The target is the AB hydrolase-1 domain of the putative carbamate hydrolase RutD from Agrobacterium fabrum.

Target sequence: PTILLSSGLGGSSAYWLPQIEALSDHFRIVTYDHRGTGRTGGEVPTEGGISAMADDVLEIVSALNLEKFHFMGHALGGLIGLDIALRQPRLIDRLVLINAWSKADP

Starting antibody Fv, with heavy (HC) and light (LC) chains each numbered sequentially: VH: QVQLVQSGAEVKKPGASVKVSCKASGYTFTDNVMNWVRQAPGQGLEWMGEIRIRTGRTYYDEKFQGRVTMTRDTSISTAYMELSRLRSDDTAVYYCARSSFIEPNRYEYWGQGTTVTVSS VL: DIQMTQSPSFLSASVGDRVTITCRASQSVYTNLAWYQQKPEKAPKRLIYKAKKLDSGVPSRFSGSGSGTEFTLTISSLQPEDFATYYCQQSSGTSDTFGQGTKLEIK

The predicted pose of the binder on its target:
Amino acid sequence: PTILLSSGLGGSSAYWLPQIEALSDHFRIVTYDHRGTGRTGGEVPTEGGISAMADDVLEIVSALNLEKFHFMGHALGGLIGLDIALRQPRLIDRLVLINAWSKADP
Amino acid sequence: QVQLVQSGAEVKKPGASVKVSCKASGYTFTDNVMNWVRQAPGQGLEWMGEIRIRTGRTYYDEKFQGRVTMTRDTSISTAYMELSRLRSDDTAVYYCARSSFIEPNRYEYWGQGTTVTVSS
Amino acid sequence: DIQMTQSPSFLSASVGDRVTITCRASQSVYTNLAWYQQKPEKAPKRLIYKAKKLDSGVPSRFSGSGSGTEFTLTISSLQPEDFATYYCQQSSGTSDTFGQGTKLEIK
Repeated sequence: PTILLSSGLGGSSAYWLPQIEALSDHFRIVTYDHRGTGRTGGEVPTEGGISAMADDVLEIVSALNLEKFHFMGHALGGLIGLDIALRQPRLIDRLVLINAWSKADP
Repeated sequence: QVQLVQSGAEVKKPGASVKVSCKASGYTFTDNVMNWVRQAPGQGLEWMGEIRIRTGRTYYDEKFQGRVTMTRDTSISTAYMELSRLRSDDTAVYYCARSSFIEPNRYEYWGQGTTVTVSS
Repeated sequence: DIQMTQSPSFLSASVGDRVTITCRASQSVYTNLAWYQQKPEKAPKRLIYKAKKLDSGVPSRFSGSGSGTEFTLTISSLQPEDFATYYCQQSSGTSDTFGQGTKLEIK
């Protein structure tokens, strides 16, 4: 089984290192960096921006042939996970949200 | 060129089961989703369910849950749909249709249809 | 589950007319909406996917619009080969569902 990890604003895949070490014996772990180096510089995504970031995740999912996966998201990553789960529930096995809201906060 | 070729017409009695096959060619079978859609005479299209070919994972419409089983055999690139406890209102043309797990409403290729007639 | 309602169920029009067919979802399907054309005794043919993207080989007189719960298929200048039944289909929920169909006939 595969877990996709999505970080919060300003975070990177390195944020998840403890989780990777704890879980990699039982799960295939997929991490990624959010789009654009300029975007990691701190702009809070608008509602349309979360949808675009979710589309980036779906491109990764497609490229890796991940037909079903668990998603764990911290803050911004949690909002991305909610967007994917609402739009394509058949892709998501379990959704874990860490410090995320159920709707975008301006 | 992508082709989906289905098994031939079936005549069944109420209470029986039918198993329709859909042989795929011209694409990577395991990278795709196969859907089953039926159409009763003079009626619209009705989605029955899908199978994710790589994993064998299925999703069935609530109406058919408990009566439908979708399977595949990757060695011969063939998907199957079996409907049990047939009733006269199961008389329909049954189609297989390919889609993608990432863009699910991309039914770009359809089989020719298999007519199943259920009569006493 | 997500119900799809098409209107009208039946439409009579002349060659050259502009026609519109609407499809409404019981809850948001975002842009996960496709349109199909079906002629008698043939399998359906996809026209539009992602609500507004034209499939390869489909004439430019066909167009799709909408998102969320309201969608429209437009044929800008009806041709003789366009007389058929049209279906919308959503795939955002846990099942795919089709509208009941719109039969387009020559006036």

Every structure and outcome here reflects a computational prediction of the interface, and none comes from an experiment.

The first design makes the substitution LC S95Q in CDR-L3, and it is predicted to be neutral. Serine only grazes target R90, and the longer glutamine does no more. HC Y59 loses its contacts with target K68 and R90 at no evident cost. The starting Fv remains the template.

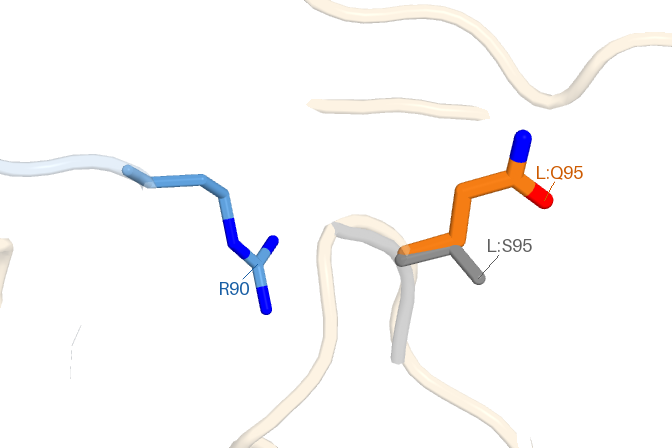
LC S95Q beside target R90, with the old side chain in gray, the new one in orange and target residues in blue. Dashes in these pictures mark polar contacts in a single prediction; the text goes by what most predictions agree on, which may be fewer bonds.

With HC I102V and N105E together in CDR-H3, predicted binding is slightly stronger. Valine, one carbon smaller, keeps isoleucine's packing against target helix residues L58, V61 and S62 and its backbone hydrogen bond to target Q88. HC position 105 has no lasting contact either way. Elsewhere, HC D31 and T55 gain hydrogen bonds to target N65 and E67, respectively. Neither substitution can be credited alone, and both enter the template.

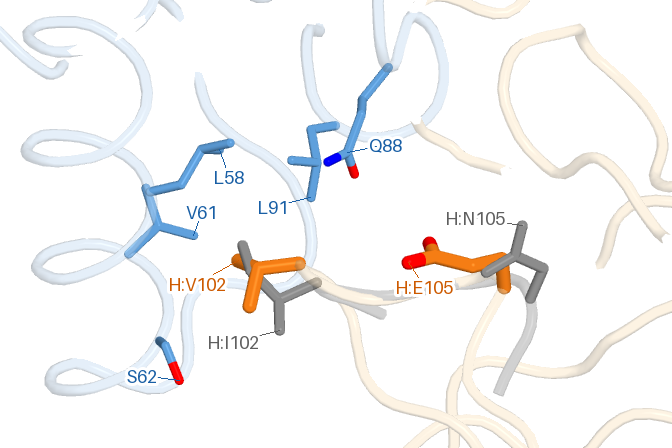
HC I102V and N105E, with target L58, V61, S62, Q88 and L91.

LC N32Y, in CDR-L1, ranks slightly better. Asparagine's hydrogen bond to the backbone of target R87 gives way to a ring lying against target R87 and Q88. That glutamine loses contacts with HC V102 and P104 but gains a hydrogen bond from the LC S91 backbone. The broader aromatic surface probably just outweighs the losses, and the tyrosine is carried forward.

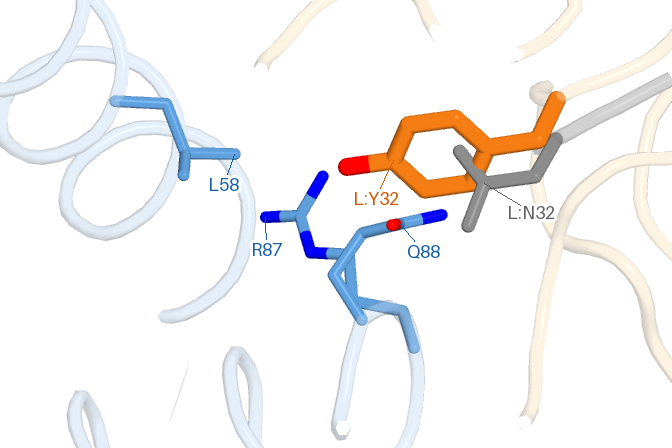
LC N32Y, with target L58, R87 and Q88.

LC D96W, in CDR-L3, makes the Fv far less likely to bind, by the model. The aspartate forms a salt bridge with target R90, whereas tryptophan finds no steady partner. HC D31 and R52 also lose hydrogen bonds to the target loop at N65 and E67. Taking a countercharge away from the arginine is the likely cause, perhaps compounded by the bulky indole. The template keeps its aspartate.

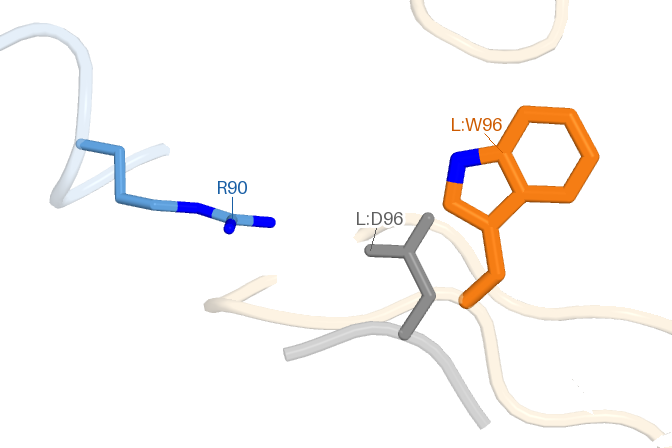
LC D96W, with target R90.

Pairing HC F101Q in CDR-H3 with LC T94L in CDR-L3 leaves predicted affinity about the same. Phenylalanine lies along target N65, L66 and E67; glutamine still rests on E67 and hydrogen-bonds to N65, plausibly trading packing for a polar contact. On the LC, leucine meets target P89 as threonine does. Neither substitution is kept.

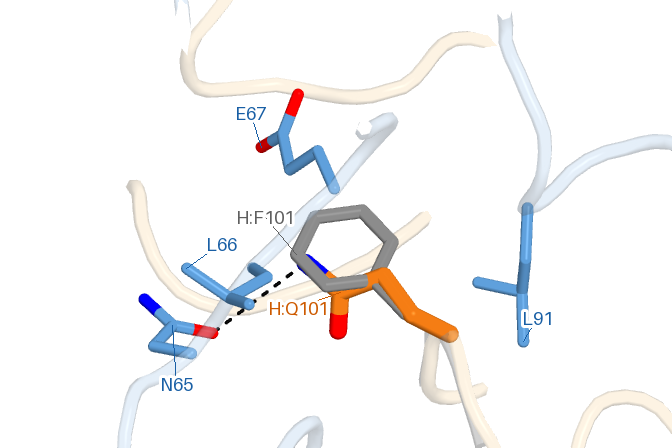
HC F101Q, with target N65, L66, E67 and L91.

HC F101P on its own ranks level with the template. Of the ring's contacts, the compact proline retains only target E67. HC R52 and T55 lose hydrogen bonds to that glutamate, but HC R54 gains a salt bridge to it and HC V102 reaches target L91. Other residues seem able to compensate for the missing ring. The template is unchanged.

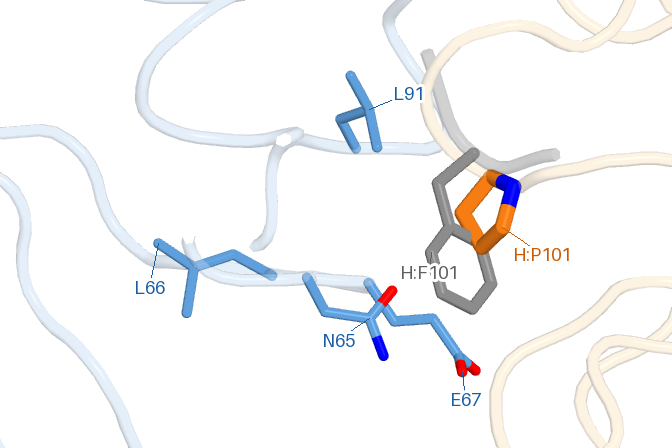
HC F101P, with target N65, L66, E67 and L91.

With LC S92Y in CDR-L3, predicted affinity decreases sharply. The serine hydrogen-bonds to the backbone of target R87, and a large ring may not fit so close to the target's main chain. That is only an inference, since the model cannot place this design reliably and there are no new contacts to read. Serine stays.

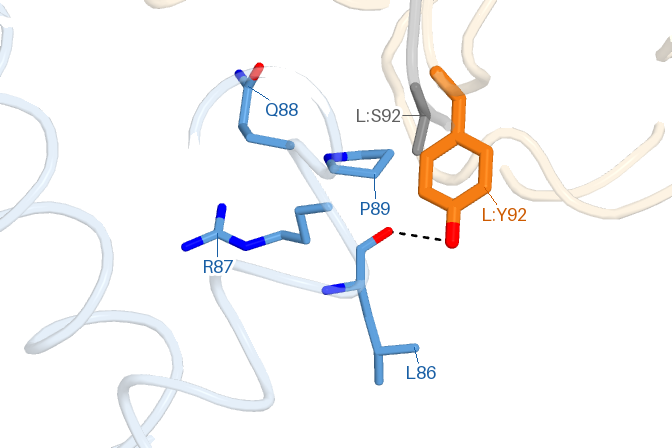
LC S92Y, with target L86, R87, Q88 and P89.

The combination of LC K53N in CDR-L2 and LC T94E in CDR-L3 is predicted to be neutral. Neither lysine nor asparagine at LC 53 steadily engages the target. The glutamate keeps threonine's contact with target P89 and extends to R90, but forms no salt bridge, so an acid merely near this arginine appears to add little. The pair is set aside.

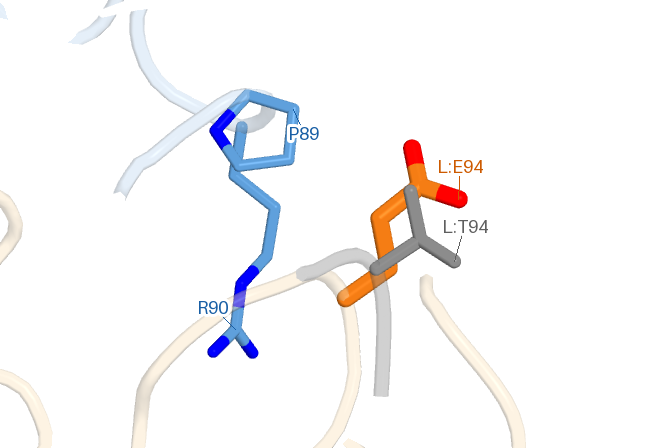
LC T94E, with target P89 and R90.

When HC R57Q in CDR-H2 accompanies LC D96Q, predicted binding is weaker. The HC glutamine removes a positive charge near target K68 but also gives up the packing against it. The LC glutamine only brushes target R90, and the salt bridge is gone. The two effects cannot be separated, although the result agrees with LC D96W in suggesting that the charge matters. The template stands.

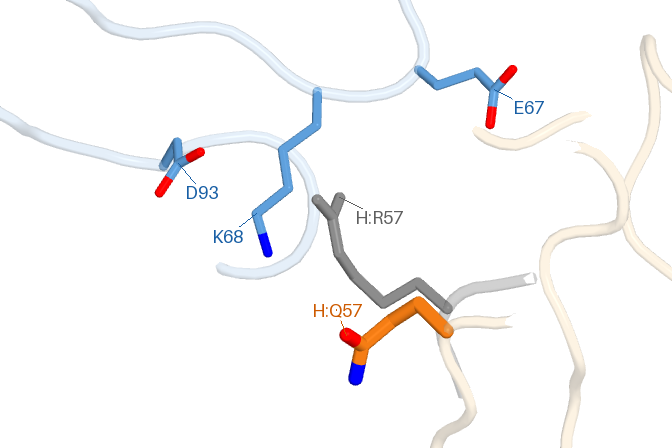
HC R57Q, with target E67, K68 and D93.

A design carrying HC R57W and LC S92Q is about as likely to bind as the template, by the model. Tryptophan lies against target K68 without arginine's like charge, while the glutamine moves serine's hydrogen bond from the backbone of target R87 to that of L86. A flexible polar side chain thus seems easier to accommodate at LC 92 than tyrosine, though a gain at one site could mask a loss at the other. Neither is adopted.

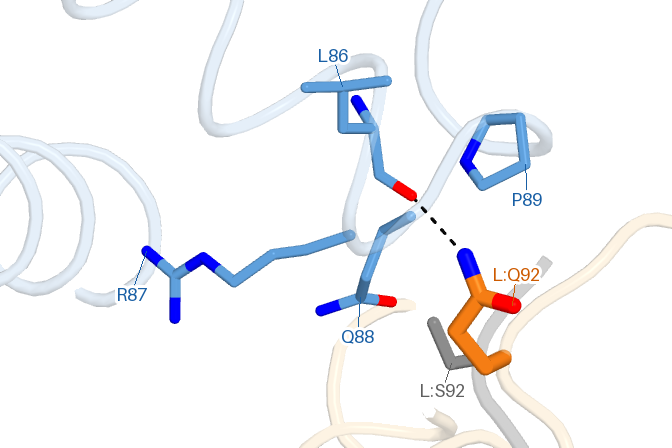
LC S92Q, with target L86, R87, Q88 and P89.

LC G93Y, in CDR-L3, ranks about the same. The main chain keeps its hydrogen bonds to target R87 and R90, and the ring adds packing on target L86. Meanwhile HC D31, R52 and T55 lose hydrogen bonds to the target loop at N65 and E67, which may offset the added surface. Glycine remains in the template.

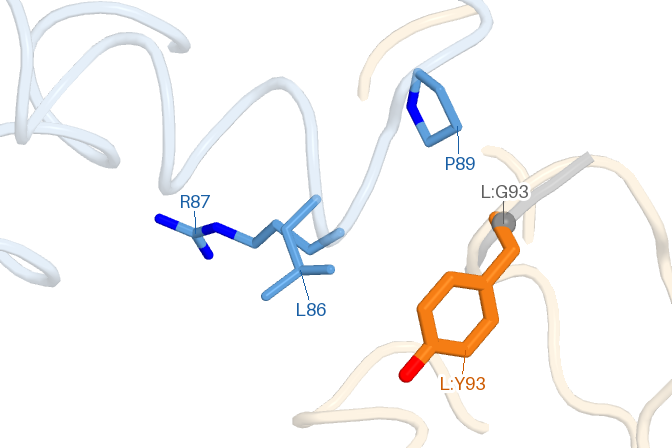
LC G93Y, with target L86, R87 and P89.

LC Y30R in CDR-L1 plus LC S91N in CDR-L3 is predicted to be strongly deleterious. In the template, the tyrosine rests against target R87 and the serine's backbone hydrogen-bonds to target Q88 and R90. The new design has no dependable binding mode. Arginine might repel target R87, or asparagine might distort CDR-L3, but the blame cannot be assigned and both are dropped.

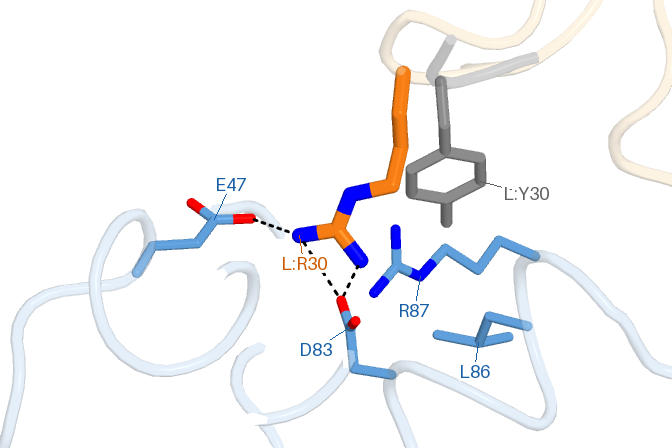
LC Y30R, with target E47, D83, L86 and R87.

With HC F101L, predicted affinity increases slightly. Leucine stays against target N65 and E67 and exchanges contact with L66 for L91. The backbones of HC T30 and I53 also gain hydrogen bonds to target N65 and E67, respectively. Since the glutamine and proline designs are neutral, shrinking the side chain seems insufficient by itself; leucine may let the loops settle while still reaching hydrophobic surface. It joins the template.

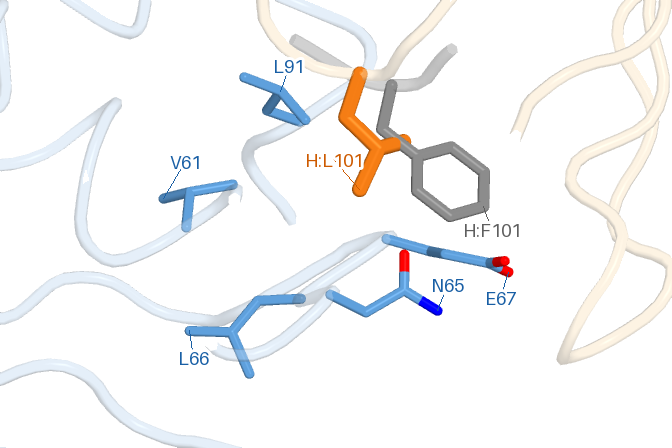
HC F101L, with target V61, N65, L66, E67 and L91.

HC R57Y gives plainly stronger predicted binding. Tyrosine preserves the packing on target K68 without placing a positive charge beside it. Elsewhere, LC Y32 gains a hydrogen bond to target Q88 as LC S91 loses its own. Relieving repulsion while keeping contact is a reasonable explanation, but tryptophan does that too and is neutral alongside LC S92Q. Either that partner hides a benefit or tyrosine fits better. The substitution is kept.

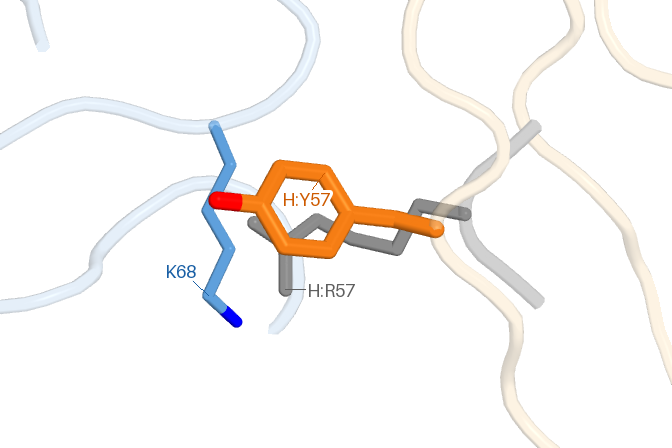
HC R57Y, with target K68.

The best design therefore carries HC R57Y, F101L, I102V and N105E with LC N32Y. It ranks far better than the starting Fv, although its predicted interface is only moderately confident.

Final sequence: VH: QVQLVQSGAEVKKPGASVKVSCKASGYTFTDNVMNWVRQAPGQGLEWMGEIRIRTGYTYYDEKFQGRVTMTRDTSISTAYMELSRLRSDDTAVYYCARSSLVEPERYEYWGQGTTVTVSS VL: DIQMTQSPSFLSASVGDRVTITCRASQSVYTYLAWYQQKPEKAPKRLIYKAKKLDSGVPSRFSGSGSGTEFTLTISSLQPEDFATYYCQQSSGTSDTFGQGTKLEIK

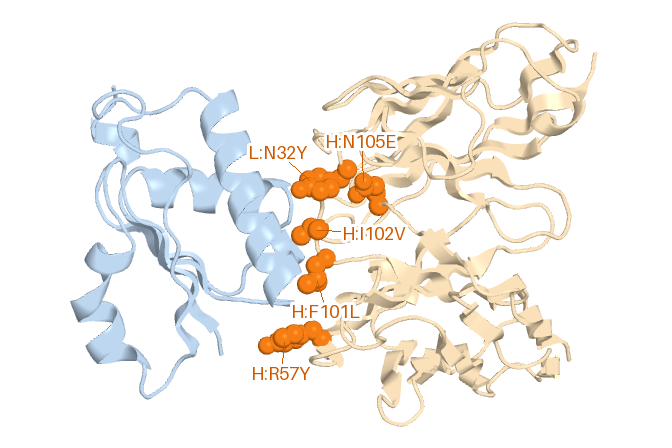
The final complex, with the target in pale blue, the binder in pale orange and side chains that differ from the start as orange spheres.

The predictions favor a binder organized around target R90, with acids at HC 50 and LC 96 forming salt bridges, HC Y59 alongside, and the backbone of LC 91 and 93 supplying hydrogen bonds. Target L86 to Q88 suit tyrosines at LC 30 and 32 and a small or flexible hydrogen-bond donor at LC 92. HC 52 to 55 hold target E67, largely through hydrogen bonds, while target K68 suits an uncharged ring at HC 57, tyrosine faring best. Modest aliphatic side chains at HC 101 and 102 cover the patch around target L58 and L91.

Changes tried at LC 53 and LC 93 to 95 bring no predicted gain. The predictions argue against losing the acid at LC 96, putting a bulky ring at LC 92, or combining arginine at LC 30 with asparagine at LC 91.